The target is Sco4008, an HTH-type transcriptional repressor C-terminal domain-containing protein from Streptomyces.

Target sequence: MPGYAGRVHDCFTDHPERFRLMSWGQLELGAGGSLPDDTFRESVTRKIEQIRDAQKAGHLDAHWAPVDILVLIHQIATAWAAQPDLLPPHGEGRATFLAARRAAIVAAVERLFPATTN

Starting minibinder sequence: SEYGGNPFLSMLINRVKRYKKEGKEKELDRLIKSFLDPLKILIKEAKDPDDIEYYKDLYKLAKTNFDDKKIKKFLKKYEHHSLPEFFKLVY

This is the structural model for those sequences.
Amino acid sequence: MPGYAGRVHDCFTDHPERFRLMSWGQLELGAGGSLPDDTFRESVTRKIEQIRDAQKAGHLDAHWAPVDILVLIHQIATAWAAQPDLLPPHGEGRATFLAARRAAIVAAVERLFPATTN
Amino acid sequence: SEYGGNPFLSMLINRVKRYKKEGKEKELDRLIKSFLDPLKILIKEAKDPDDIEYYKDLYKLAKTNFDDKKIKKFLKKYEHHSLPEFFKLVY
């Protein structure tokens, strides 16, 4: 899960316009959805199954429900994509700043959802 | 799987098809127009030429109200594009 969080962070910071499209989809497609989409439901189910498998293997904390892990990791991993006004301008240490934010995201996920065996 | 396993595209196209079936022409027009606006921004802001081409073709597809034959052509052209994998990652 820390690797997943890092990849989500990288995707949105390397391609900031993609967060705009995702946000549009959440507002316009989610708000009007009285009938959940089967493809979206299948995607969520697959991610939940991967989390459950990692918990059974001892690679991820089993205290949390898998859906809570998924939702919280998504919020943590997109934190900086959601705050573009807090980022430095391009070319003024932006890459270094984002690398430090990535490391903090990875560390936070590791601390919240550690492996069950030390 | 349908729509190349792209959850975003699936959600959008299925909403369009539902509005067509239910005769909700005003809701359909609003949805399509609201989608075209962020796409214009994406075309301007994206830096990867392959992504820009994808967004331009998606814009054209949306202007046809997601015509079924045009959907199939779009999916075949972009079956190996990285954007569907991005949507699978985050959706």

All structures and binding effects described here are computed predictions, not measurements.

What happens with L to I at position 12, in the binder's first helix? The substitution is predicted to be neutral. Both side chains rest against target W24 and L29, suggesting that either hydrophobic shape suits this patch. The starting design remains the template, the best design so far, from which each candidate is made and against which it is judged.

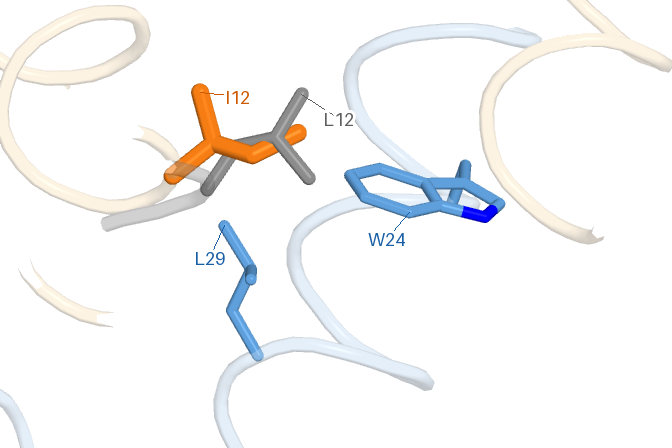
L to I at position 12 beside target W24 and L29, with the old side chain gray, the new one orange and target residues blue. Dashes in these pictures mark polar contacts in a single prediction; the text counts only contacts that most of the models share.

How about L to K at position 12? This is predicted to be very damaging, and the template keeps L12. The candidate cannot be placed reliably on the target, so its contacts are unknown. A charged side chain is probably a poor partner for target W24 and L29.

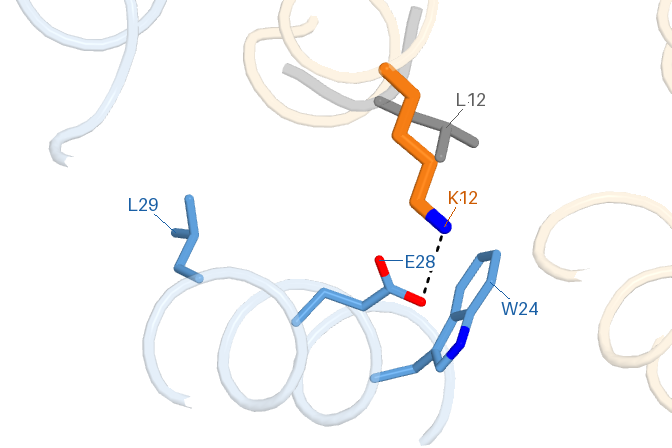
L to K at position 12, with target W24, E28 and L29.

What does F to N at position 86, in the binder's fifth helix, do? It is predicted to weaken binding and is dropped. The phenylalanine lies against target C11, F12 and R18. The candidate's binding arrangement is uncertain, but a small polar amide seems unlikely to replace that broad ring.

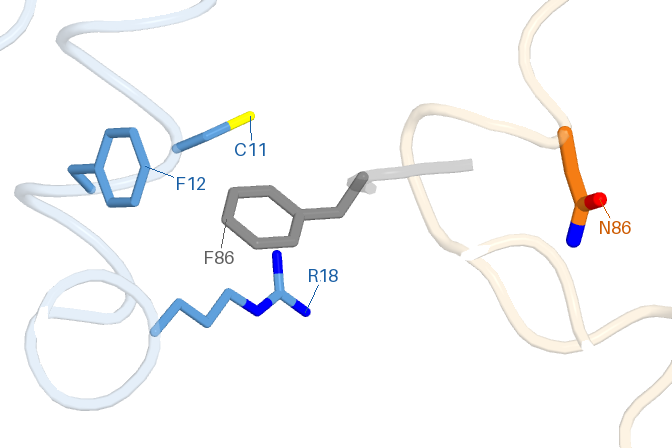
F to N at position 86, overlaid on the earlier design's pose, with target C11, F12 and R18.

How does F to K at position 35, in the binder's second helix, fare? The modelled interaction gets weaker, so F35 stays. Its ring contacts target L21 and W24, whereas the lysine candidate has no dependable placement. As at position 12, a charge probably suits the nonpolar surface poorly.

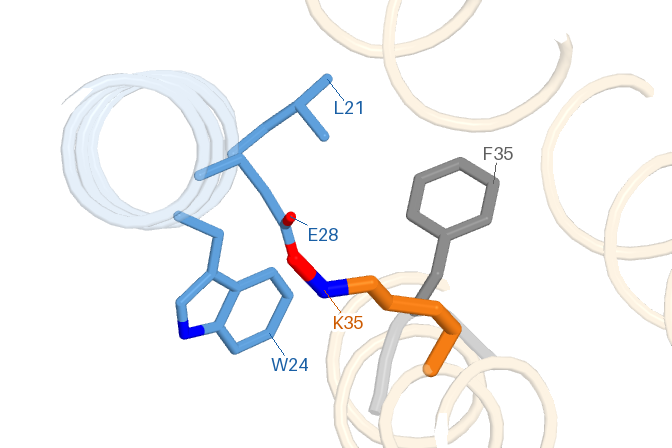
F to K at position 35, with target L21, W24 and E28.

What follows from S to H at position 10, in the first helix? The substitution is predicted to be tolerated, with no clear gain, and is not adopted. Serine hydrogen-bonds to target D37 and T39. Histidine still touches and bonds to T39, which may be enough, although both this position and binder N14 lose their bonds to D37.

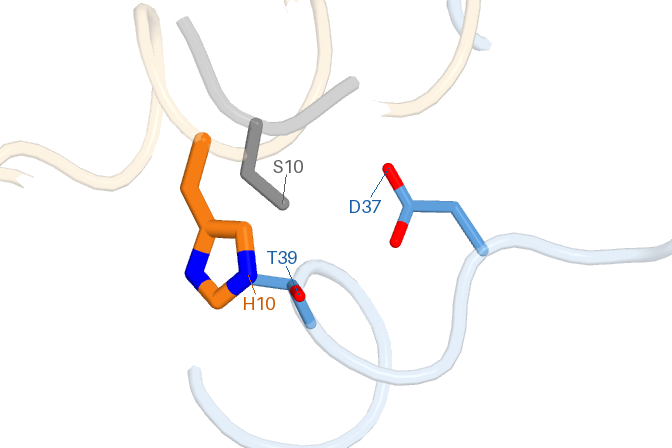
S to H at position 10, with target D37 and T39.

And L to S at position 31, in the second helix? It is predicted to be deleterious, leaving the template unchanged. Leucine sits against target W24. No trustworthy complex emerges with serine, which is presumably too short and polar to cover the tryptophan ring.

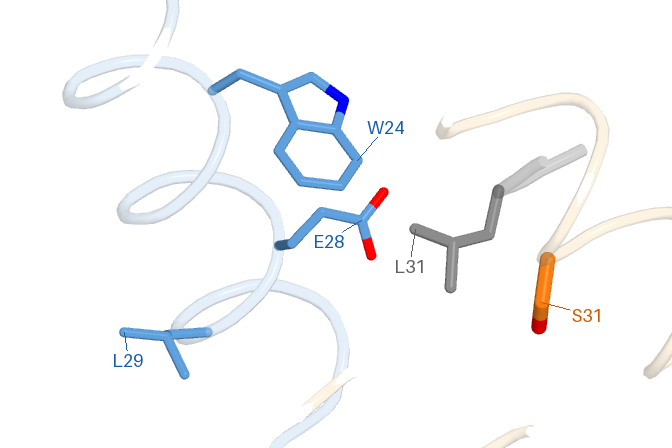
L to S at position 31, with target W24, E28 and L29.

What is the effect of R to K at position 30, next door? This is predicted to be beneficial, and the candidate becomes the template. Arginine forms a salt bridge with target E28, while lysine has no lasting target contact.

Elsewhere, binder F8 meets target G25, binder S82 hydrogen-bonds to target R18, and binder Y91 bonds to the backbone of target Q26. The side chain of binder S34 loses its bond to target W24. Any benefit may come from this wider adjustment, since lysine's own contacts do not explain it.

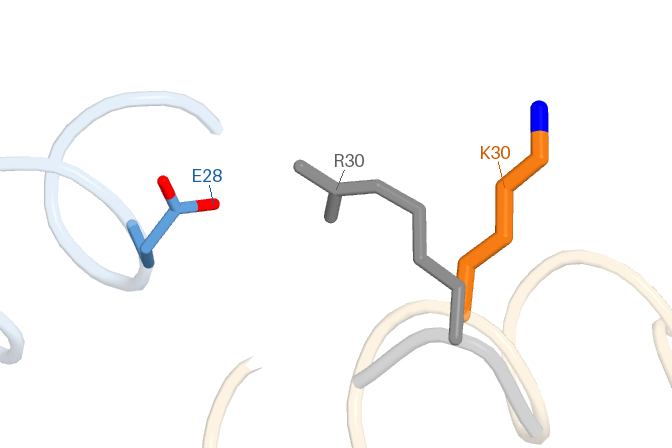
R to K at position 30, with target E28.

What comes of Y to F at position 91, the binder's C-terminal residue? The modelled interaction gets much weaker, and Y91 is retained. Both rings contact target M22 and F40, but phenylalanine lacks the hydroxyl that bonds to the backbone of target M22 and Q26. It gains contact with target H74 and backbone hydrogen bonds to target S43 and V44, while the packing of binder L89 and V90 shifts. These gains apparently cannot replace the hydroxyl's anchoring.

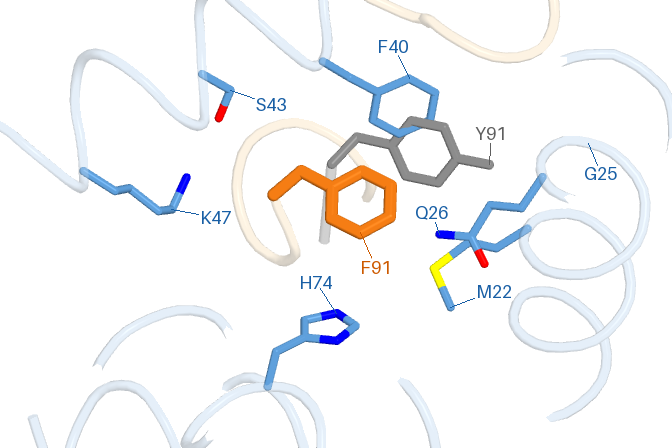
Y to F at position 91, with target residues including M22, Q26, F40 and H74.

How does the binder respond to R to K at position 18, in its first helix? The substitution is predicted to weaken binding and is set aside. Arginine only grazes target L35, and lysine only grazes target G33, so local contacts explain little. Elsewhere, binder S82 loses its hydrogen bond to the target's own R18.

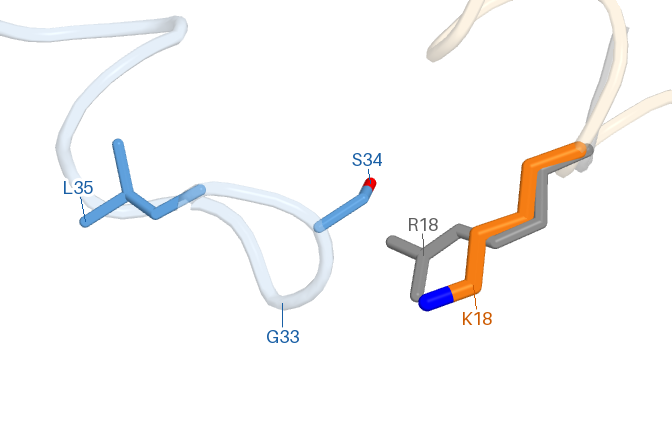
R to K at binder position 18, with target G33, S34 and L35.

What about S to N at position 10? It is predicted to be deleterious, so serine stays. In this template, serine hydrogen-bonds to target D37 and touches target T39. Asparagine touches T39 but bonds to neither, whereas the tolerated histidine keeps a bond to T39, so bonding to one of the pair may matter. Binder R15 also loses contact with target G32, and binder Y91 its bond to target Q26.

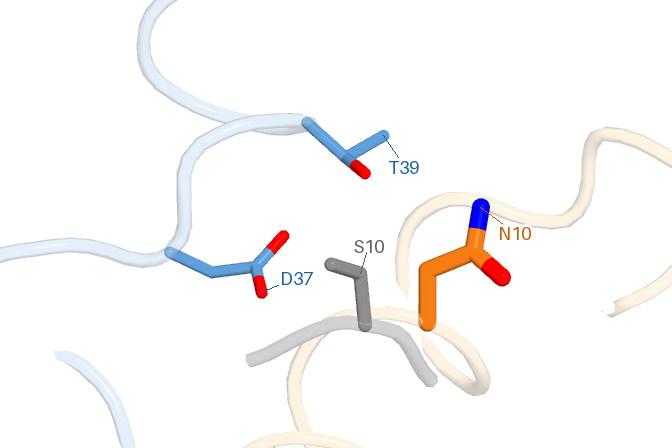
S to N at position 10, with target D37 and T39.

Where does L to H at position 89, in the fifth helix, lead? The modelled interaction gets weaker, and the template stands. Leucine nestles against target Y4, R7 and V8, with its backbone bonded to Y4. Histidine shifts to target V8, C11 and F12, with its backbone bonded to target H74. The polar ring may reseat the binder, since binder L42, A46 and D51 lose contacts with target R20, E17 and H15, respectively, despite gains elsewhere.

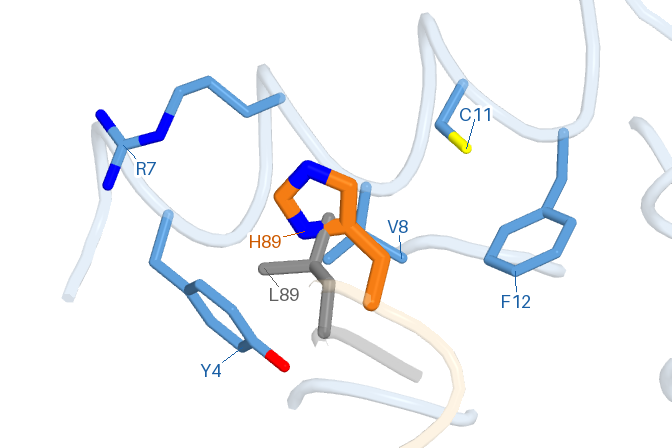
L to H at position 89, with target Y4, R7, V8, C11 and F12.

What happens with P to A at position 38, in the second helix? This is predicted to strengthen binding greatly, and the new template carries both K30 and A38. Proline touches target R20 and W24, while alanine touches only W24. Binder S34 now bonds to W24 through its side chain instead of its backbone, and binder P7 gains contact with target T39. Alanine restores the backbone NH that proline lacks, so it plausibly allows a more regular helix while staying small and nonpolar.

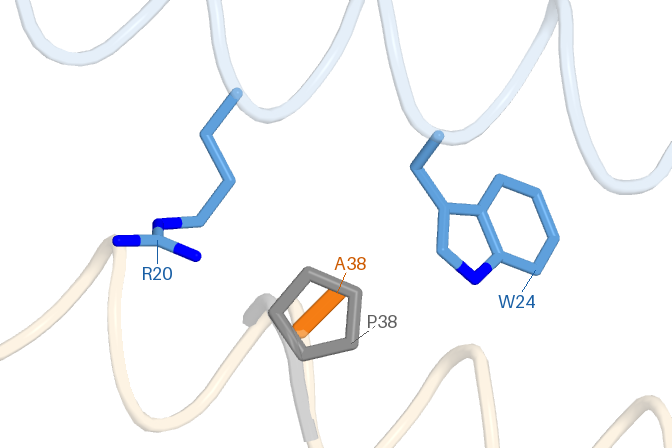
P to A at position 38, with target R20 and W24.

How does A to D at position 38 compare? It is predicted to be highly deleterious, and A38 is kept. Aspartate still touches target W24 and adds packing and a salt bridge with target R20, but binder E45 loses its own bridge to R20. The candidate may simply trade bridges while placing a charge, and a poorer helix former, beside the tryptophan.

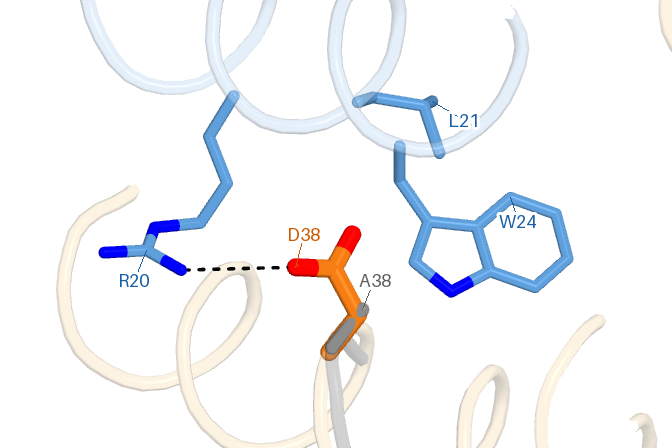
A to D at position 38, with target R20, L21 and W24.

What does D to I at position 51, in the third helix, do? The modelled interaction gets far weaker, so D51 remains. Aspartate forms a salt bridge with target R18, despite lying near the like-charged target E17. Isoleucine hardly reaches either, and the bonds from binder S82 to target R18 and binder N14 to target D37 disappear. The bridge seems to be worth more than relief from repulsion.

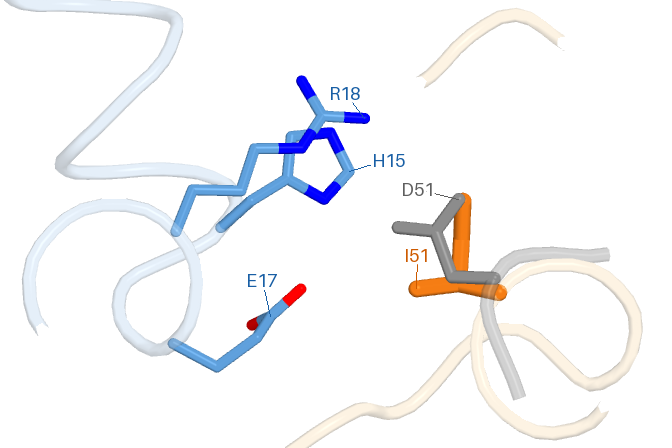
D to I at position 51, with target H15, E17 and R18.

And Y to L at position 55, in the same helix? The substitution is predicted to weaken binding sharply and is discarded. Tyrosine only brushes target E17, R18 and L21, and leucine makes no persistent contact, which hardly explains so large an effect. The ring may support the binder's own shape, as binder V90 and Y91 lose hydrogen bonds to target H74 and Q26.

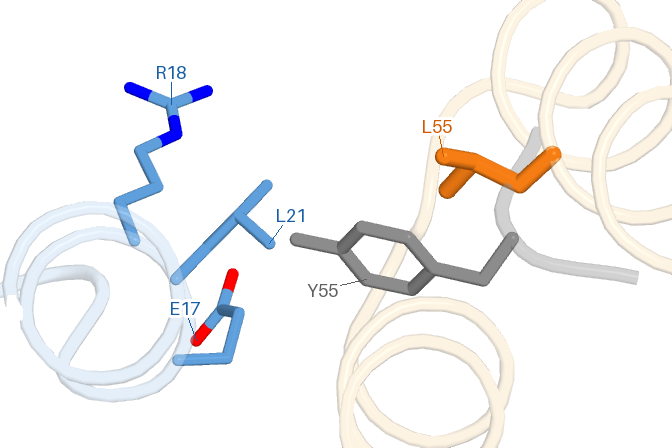
Y to L at position 55, with target E17, R18 and L21.

What follows from S to V at position 34, in the binder's second helix? It is predicted to be severely damaging and is not carried forward. Serine hydrogen-bonds to target W24, while valine presses against target W24 and E28 without that bond. Its branched bulk may also displace the first helix, where binder P7, S10 and L12 lose contacts with target F40, D37 and W24, respectively.

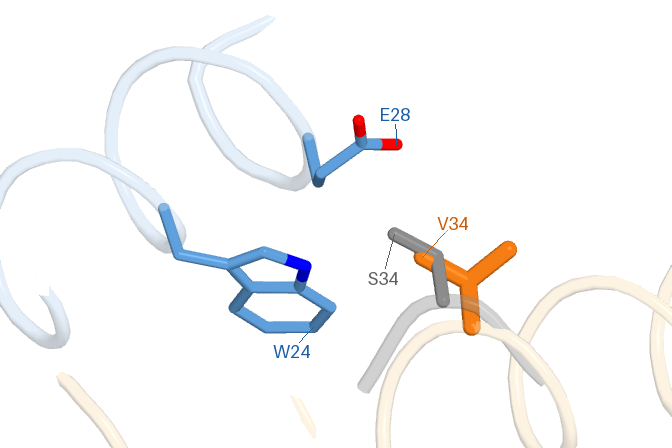
S to V at binder position 34, with target W24 and E28.

The best design overall combines R to K at position 30 with P to A at position 38, and is predicted to bind much more strongly than the starting design.

Final sequence: SEYGGNPFLSMLINRVKRYKKEGKEKELDKLIKSFLDALKILIKEAKDPDDIEYYKDLYKLAKTNFDDKKIKKFLKKYEHHSLPEFFKLVY

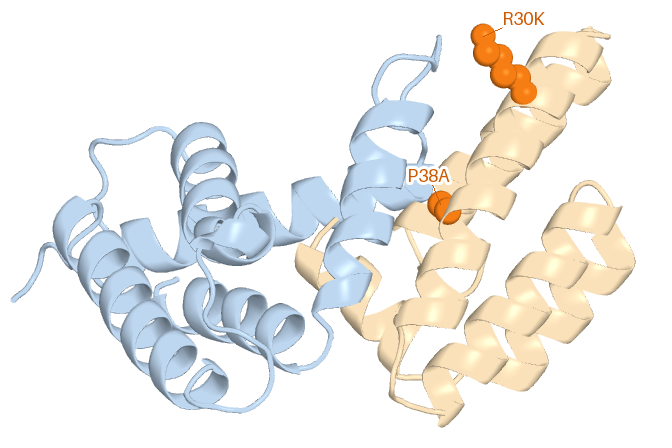
The whole final complex, with the target pale blue, the binder pale orange and the changed side chains, K30 and A38, as orange spheres.

Against this target, the predictions favor nonpolar cover for target L21, W24 and L29, supplied by binder F8, L12, L31 and F35, with isoleucine also acceptable at position 12. Beside target W24, they favor a small, helix-friendly alanine at binder position 38 and a hydrogen-bonding serine at 34. At the binder's other end, hydrophobic F86 and L89 cover the target surface around V8, C11 and F12, while binder Y91 supplies both a ring and a hydroxyl.

Among polar contacts, the predictions favor an acidic side chain at binder position 51 facing target R18, and a hydrogen bond from position 10 to target D37 or T39. They also prefer binder K30, R18 and Y55, although these make little direct contact. The substitutions to avoid put charged or polar groups on the hydrophobic patches, remove the hydroxyl at position 34 or 91, give up the salt bridge at 51, or place proline or aspartate at 38.